# Mutating a nanobody against an archaeal ubiquitin-like protein

The target is a ubiquitin-like domain-containing protein from Archaea.

Target sequence: MMHMQNQEENNMPTYTVTVADSTGDTQVQMTRPEIVATAAETKAWIFVDDRLVDASTLNDNQLNTADAIRLMPGLVGGQ

Starting nanobody: QVQLQESGGGLVQAGGSLRLSCTTSGFTLSNELLSWFRQAPGEEREFVGAILSGSGQTDYADSVEGRFTISRDNAKNTFYLQMNSLKTEDTAVYYCARLDRDNPRSLLDLDPLVWGQGTQVTVSS

The site on the target includes the strand residues Ala44, Trp45 and Phe47, a loop running from Asp50 to Ser56, and another carrying Leu75 and Val76. Numbering is sequential along each chain, without an antibody scheme, and every mutation is in the binder. The structures and binding effects here may be plausible, but they are computed, not measured.

Each round mutates the parent sequence, meaning the best design so far.

## Round 1: Asp59 to Gly

Problem. Asp59, in CDR2, rests against target Trp45 and hydrogen-bonds to the backbone of target Leu75. What does glycine do here?

Solution. The mutant is less likely to bind, by the model, and is dropped. It has no reliable pose, probably because glycine lacks a side chain to make those contacts.

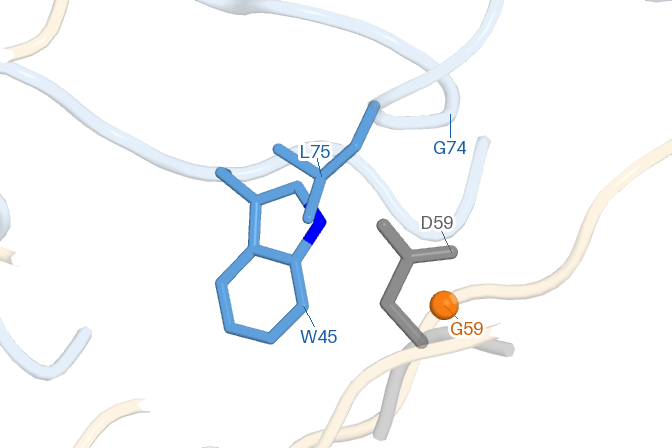
Asp59 to Gly, with the old side chain gray, the new residue orange, and target Trp45, Gly74 and Leu75 blue. Here and below, any dashes link polar atoms that lie close in one sampled model; the text counts only contacts that most of the models share.

## Round 2: Pro104 to Ile

Problem. Pro104, in CDR3, lies against target Phe47. How does isoleucine compare?

Solution. The model finds binding more likely, so Ile104 enters the parent sequence. It still meets Phe47, and binder Asp59 gains packing against target Leu75. A larger, branched hydrocarbon may cover the aromatic ring better.

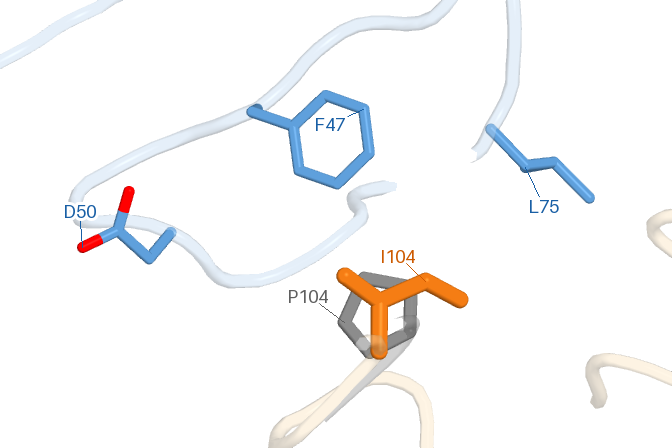
Pro104 to Ile, with target Phe47, Asp50 and Leu75.

## Round 3: Leu33 to Ile

Problem. Leu33, in CDR1, touches target Leu52. Does swapping it for its isomer matter?

Solution. Predicted binding becomes less likely, and leucine stays. Ile33 adds contact with target Trp45, and other binder residues gain packing, but binder Gln57 stops packing on target Trp45, and Asp59 on target Leu75. Moving the branch may unsettle CDR2.

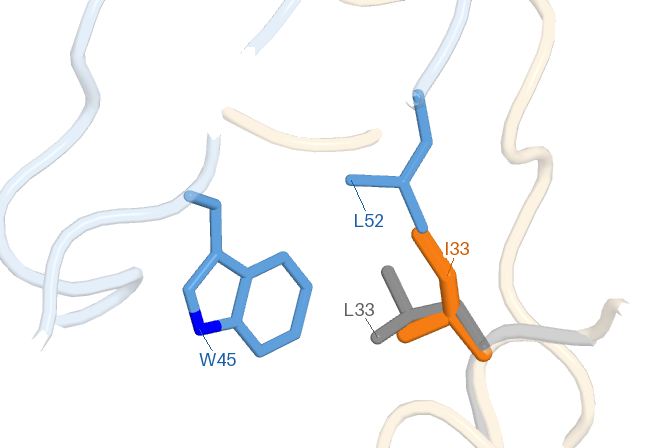
Leu33 to Ile near target Trp45 and Leu52, with the old binder overlaid on the new pose.

## Round 4: Asn31 to Glu

Problem. Asn31, in CDR1, only grazes target Asp54. What follows from a longer, acidic side chain?

Solution. The modelled chance of binding is about the same, and the parent sequence stands. Glu31 touches and hydrogen-bonds to target Thr57, but such a peripheral bond may merely replace one with water.

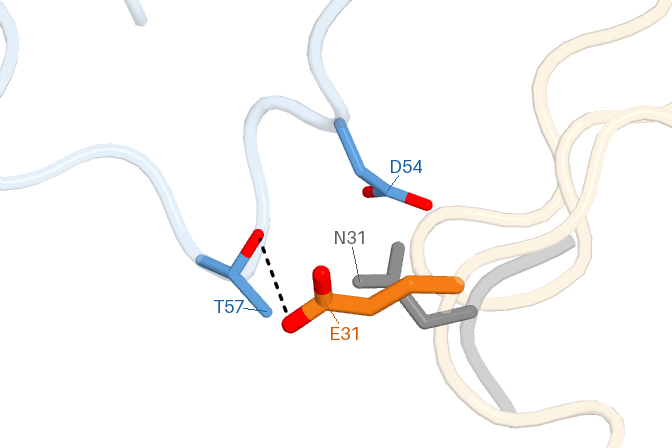
Asn31 to Glu, with target Asp54 and Thr57.

## Round 5: Leu33 to Asp, Ser53 to Arg, Asp59 to Leu

Problem. Leu33 contacts target Leu52, Ser53 in CDR2 has no steady partner, and Asp59 engages target Trp45 and Leu75. What if all three change?

Solution. By the model, the result is far less likely to bind, and it is discarded. No dependable pose emerges. Charge at a hydrophobic contact and the loss of Asp59's hydrogen bond are both plausible causes.

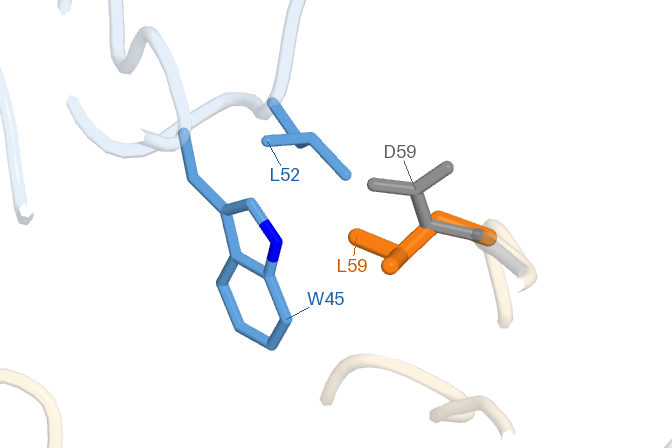
Asp59 to Leu with target Trp45 and Leu52, the old binder overlaid on the new pose.

## Round 6: Ile104 to Trp

Problem. Ile104 sits on target Phe47. How does a large aromatic residue fare?

Solution. Binding is predicted to be about as likely, so isoleucine remains. Trp104 keeps the Phe47 contact and adds packing and a backbone hydrogen bond with target Asp50. Isoleucine may already supply the useful nonpolar surface.

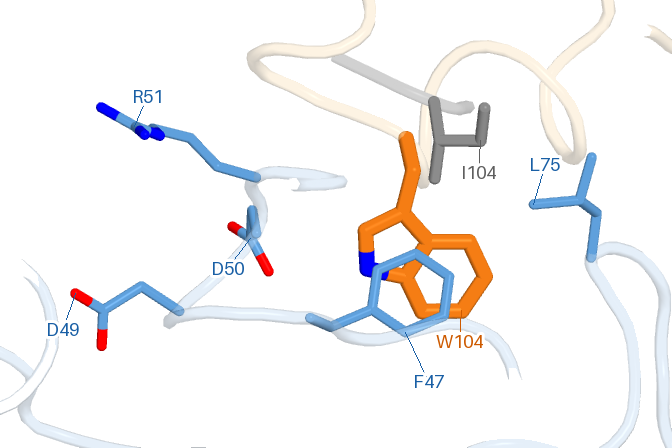
Ile104 to Trp, with target Phe47, Asp50 and Arg51.

## Round 7: Arg101 to Met

Problem. Arg101, in CDR3, pairs backbone to backbone with target Leu52. What does methionine change?

Solution. This design is more likely to bind, by the model, and becomes the parent sequence. Met101 preserves the hydrogen bond and also packs against that leucine, which probably prefers a flexible, nonpolar neighbor to a charged one.

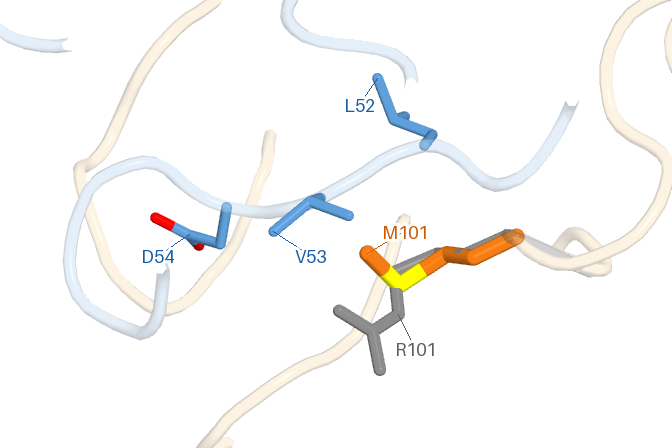
Arg101 to Met, with target Leu52, Val53 and Asp54.

## Round 8: Leu52 to Tyr, Gln57 to Arg, Asp102 to Thr

Problem. In CDR2, binder Leu52 touches target Trp45, Leu52 and Asp54, while Gln57 meets target Trp45 and bonds to the target's Ala44 backbone. Asp102, in CDR3, contacts target Arg51. What do the replacements do?

Solution. They make predicted binding far less likely, and none is kept. The pose shifts, and binder Gly54 and Ser55 lose their backbone bonds to target Asp54, although Arg57 adds a bond to target Lys43. Thr102 leaves Arg51. Tyrosine's bulk may displace CDR2, but its effect is not isolated.

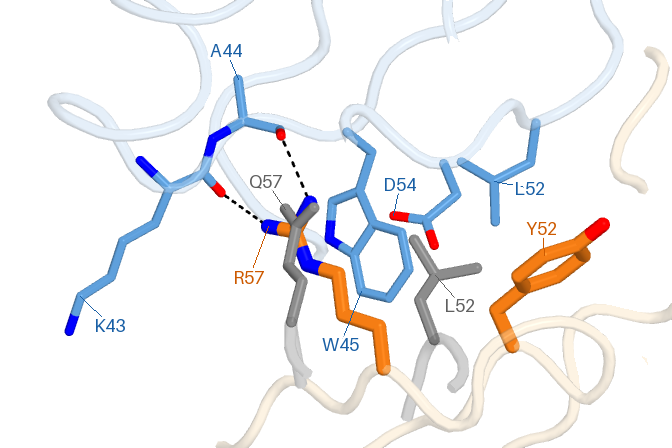
Gln57 to Arg and Leu52 to Tyr, with target Lys43, Ala44, Trp45, Leu52 and Asp54.

## Round 9: Leu108 to Met

Problem. Leu108, in CDR3, brushes target Val76. What happens with methionine?

Solution. The model sees little difference, and leucine is retained. Met108 finds no steady partner, suggesting a marginal position. New contacts elsewhere, with target Asp50 and Val76, bring no evident benefit.

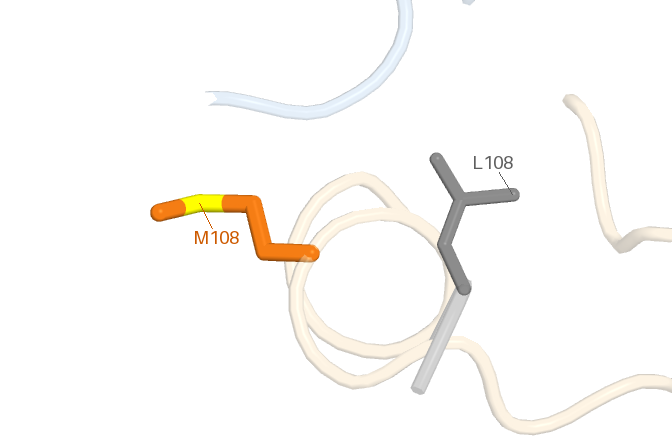
Leu108 to Met, with the old binder overlaid on the new pose.

## Round 10: Asp102 to Ser, Asn103 to Met, Ile104 to Leu

Problem. Along CDR3, Asp102 meets target Arg51, Asn103 has no lasting contact, and Ile104 touches target Phe47 and Leu75. How does the rewritten stretch perform?

Solution. It leaves the nanobody less likely to bind in the model, so the parent sequence holds. All three new residues only skim the target. Looser packing is the likely cost, though no single mutation can be blamed.

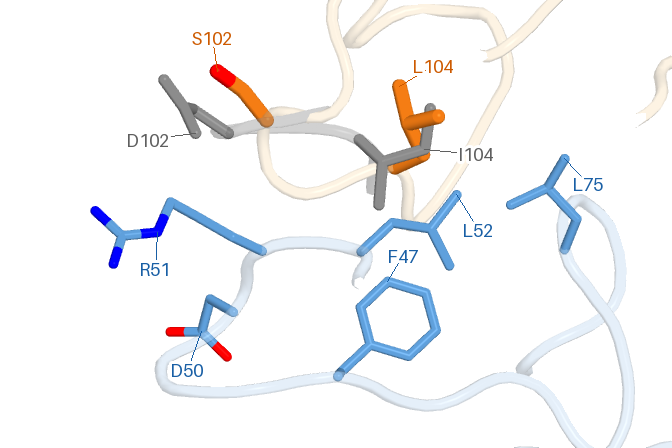
Ile104 to Leu and Asp102 to Ser, with target Phe47, Asp50, Arg51 and Leu75.

## Round 11: Leu52 to Arg

Problem. Binder Leu52 lies among target Trp45, Leu52 and Asp54. What does a positive charge do there?

Solution. The computed likelihood of binding falls sharply, and arginine is rejected. It forms a salt bridge with target Asp54, but binder Gly54 and Ser55 lose their hydrogen bonds to that aspartate. The long side chain seems to intrude on its own loop's contacts.

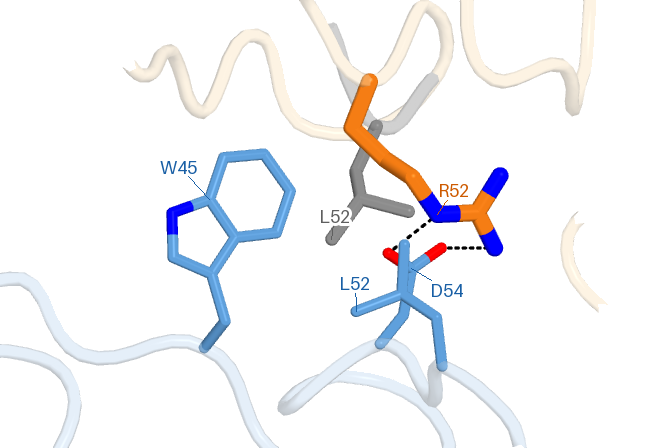
Leu52 to Arg, with target Trp45, Leu52 and Asp54.

## Round 12: Leu52 to Phe

Problem. The same leucine, still against target Trp45, Leu52 and Asp54, becomes an uncharged aromatic. What results?

Solution. Binding is again far less likely, by the model, and leucine stays. Phe52 keeps both hydrophobic partners but loses target Asp54, and the backbone bonds from binder Gly54 and Ser55 disappear. Together with arginine and tyrosine, this suggests limited room.

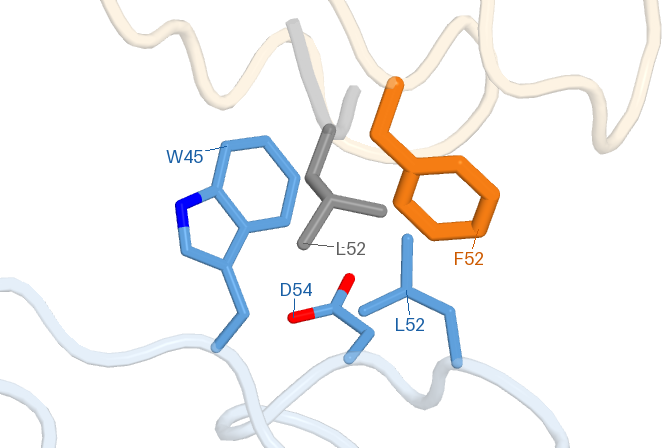
Leu52 to Phe, with target Trp45, Leu52 and Asp54.

## Round 13: Leu52 to Tyr, Gln57 to Leu, Leu108 to Asp

Problem. Binder Leu52 and Gln57 both touch target Trp45, Gln57 also bonds to target Ala44, and Leu108 grazes target Val76. How does this combination fare?

Solution. The model rates it far less likely to bind, and it is set aside. Without a trustworthy pose, contacts cannot explain why. Crowding at position 52 and the loss of glutamine's amide are candidates.

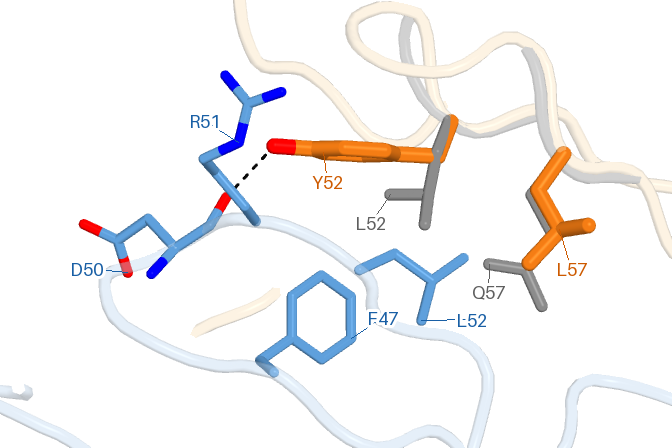
Leu52 to Tyr and Gln57 to Leu with target Phe47, Asp50, Arg51 and Leu52, the old binder overlaid on the new pose.

## Round 14: Asp59 to Phe

Problem. Asp59 packs against target Trp45 and Leu75 and bonds to the latter's backbone. What does an aromatic ring do in its place?

Solution. Predicted binding becomes far less likely, so aspartate remains. Phe59 lies on target Ala44 and Trp45 in a shifted pose, without the Leu75 contacts. Despite its hydrophobic neighbors, this position appears to need a hydrogen-bond acceptor.

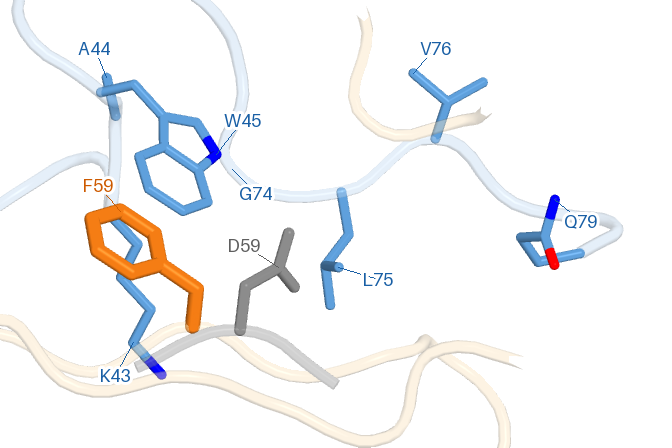
Asp59 to Phe, with target Ala44, Trp45 and Leu75.

## Round 15: Ser55 to Asp, Gln57 to Asn, Leu113 to Asp

Problem. Ser55 hydrogen-bonds to target Asp54, Gln57 engages target Ala44 and Trp45, and Leu113 in CDR3 has no steady contact. What do two acids and a shorter amide bring?

Solution. The variant is less likely to bind, by the model, and is not adopted. Asp55 and Asn57 add bonds to the backbones of target Ala55 and Lys43, while Asp113 finds no partner. Asp55 also sits close to target Asp54, and their repulsion may outweigh the gains.

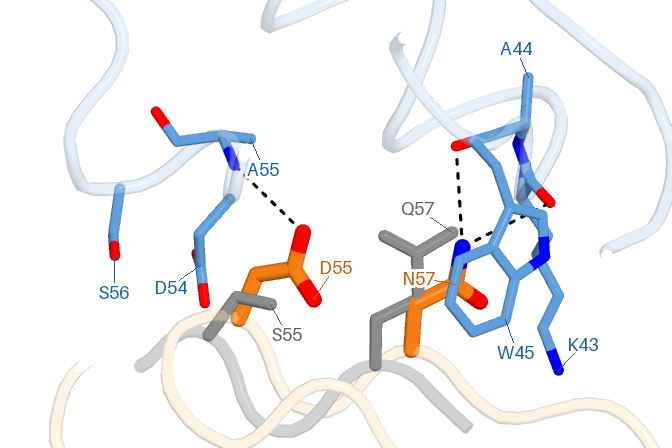
Ser55 to Asp and Gln57 to Asn, with target Lys43, Trp45, Asp54 and Ala55.

## Round 16: Ser53 to Asn, Asp59 to Met, Asp102 to Asn

Problem. Ser53 lightly touches target Asp54, Asp59 holds target Trp45 and Leu75, and Asp102 meets target Arg51. What is the effect of three neutral replacements?

Solution. Modelled binding is far less likely, leaving the parent sequence unchanged. No convincing pose forms. Losing Asp59 is the leading suspect, given the single mutations there, although the others may contribute.

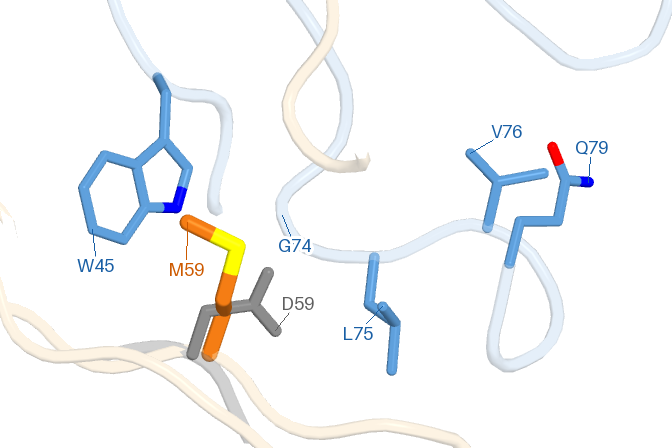
Asp59 to Met, with target Trp45, Gly74 and Leu75.

## Round 17: Thr58 to Leu

Problem. Thr58, in CDR2, makes glancing contact with target Trp45. Does leucine alter anything?

Solution. The model judges binding less likely, and threonine stays. Leu58 touches Trp45 just as faintly, so the contacts offer no explanation. Threonine might better support the backbone between binder Gln57 and Asp59.

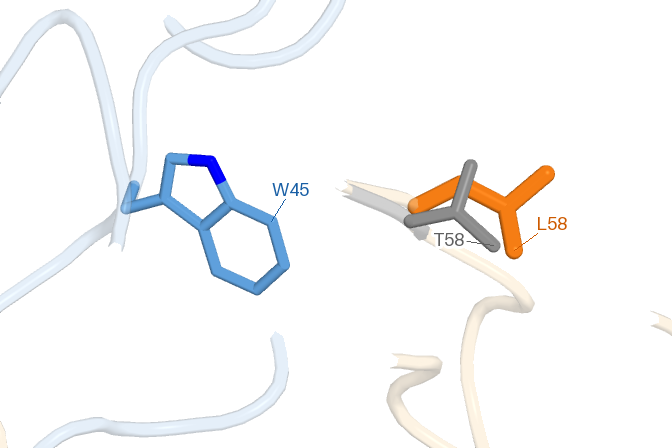
Thr58 to Leu, with target Trp45.

## Round 18: Ser55 to Asn, Leu107 to Ile, Leu110 to Ala

Problem. Ser55 bonds to target Asp54 through both backbone and side chain, while Leu107 and Leu110 in CDR3 currently lack steady contacts. What comes of changing them together?

Solution. The nanobody is more likely to bind, by the model, and all three mutations join the parent sequence. Asn55 touches and hydrogen-bonds to target Asp54, and Ile107 reaches target Trp45 and Leu75. Binder Asp59 gains a bond to target Trp45, and Asn103 a backbone bond to target Asp50. These gains apparently outweigh some lost packing and the lost backbone bonds to Asp54, but the credit cannot be divided.

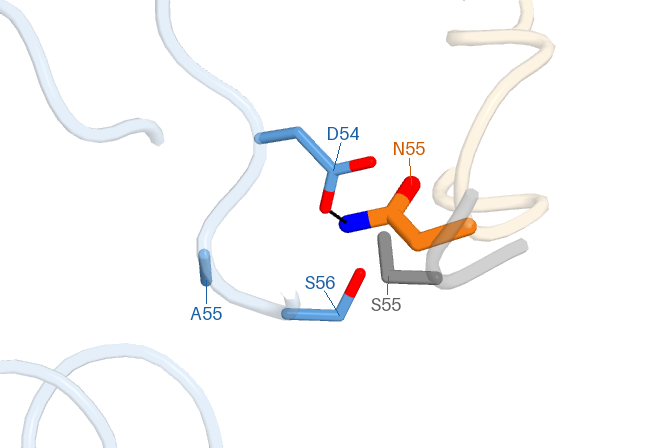
Ser55 to Asn, with target Asp54, Ala55 and Ser56.

## Round 19: Ile104 to Lys

Problem. Ile104 covers target Phe47 and pairs with the backbone of target Asp50. How does lysine fare near that ring and that acid?

Solution. Binding is predicted to be far less likely, and isoleucine is kept. The model settles on no clear pose. A charged group is probably a poor substitute for nonpolar contact with Phe47.

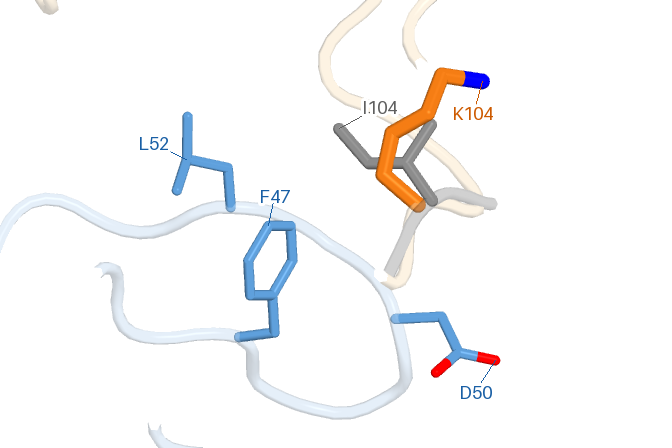
Ile104 to Lys, with target Phe47, Asp50 and Leu52.

## What this target wants from a binder

The best design carries Ser55 to Asn, Arg101 to Met, Pro104 to Ile, Leu107 to Ile and Leu110 to Ala. By the model, it is far more likely to bind than the starting nanobody, with moderate confidence in its interface.

Final sequence: QVQLQESGGGLVQAGGSLRLSCTTSGFTLSNELLSWFRQAPGEEREFVGAILSGNGQTDYADSVEGRFTISRDNAKNTFYLQMNSLKTEDTAVYYCARLDMDNIRSILDADPLVWGQGTQVTVSS

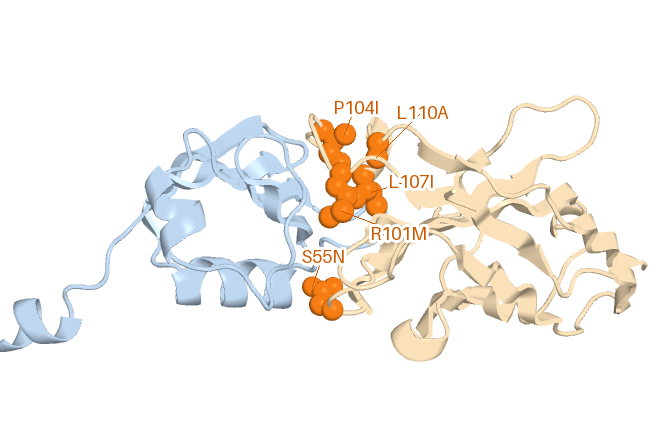
The final complex, with the target pale blue, the binder pale orange and the mutated side chains as orange spheres.

In CDR2, the predictions favor Asp59 bonding to target Trp45 and the Leu75 backbone, a leucine-sized residue at position 52, and a neutral hydrogen-bonding residue at 55 facing target Asp54. Gln57 ties this loop to target Ala44 and Trp45.

In CDR3, they favor nonpolar side chains: Met101 on target Leu52, Ile104 on target Phe47 and, less certainly, Ile107 on target Trp45 and Leu75. This loop also pairs with the backbone of target Asp50 and Leu52, while binder Asp102 and Arg105 form salt bridges with target Arg51 and Asp50, respectively.

The predictions argue against replacing binder Asp59, enlarging position 52, or putting lysine at 104, isoleucine at 33 or leucine at 58. More tentatively, they disfavor an acid beside target Asp54.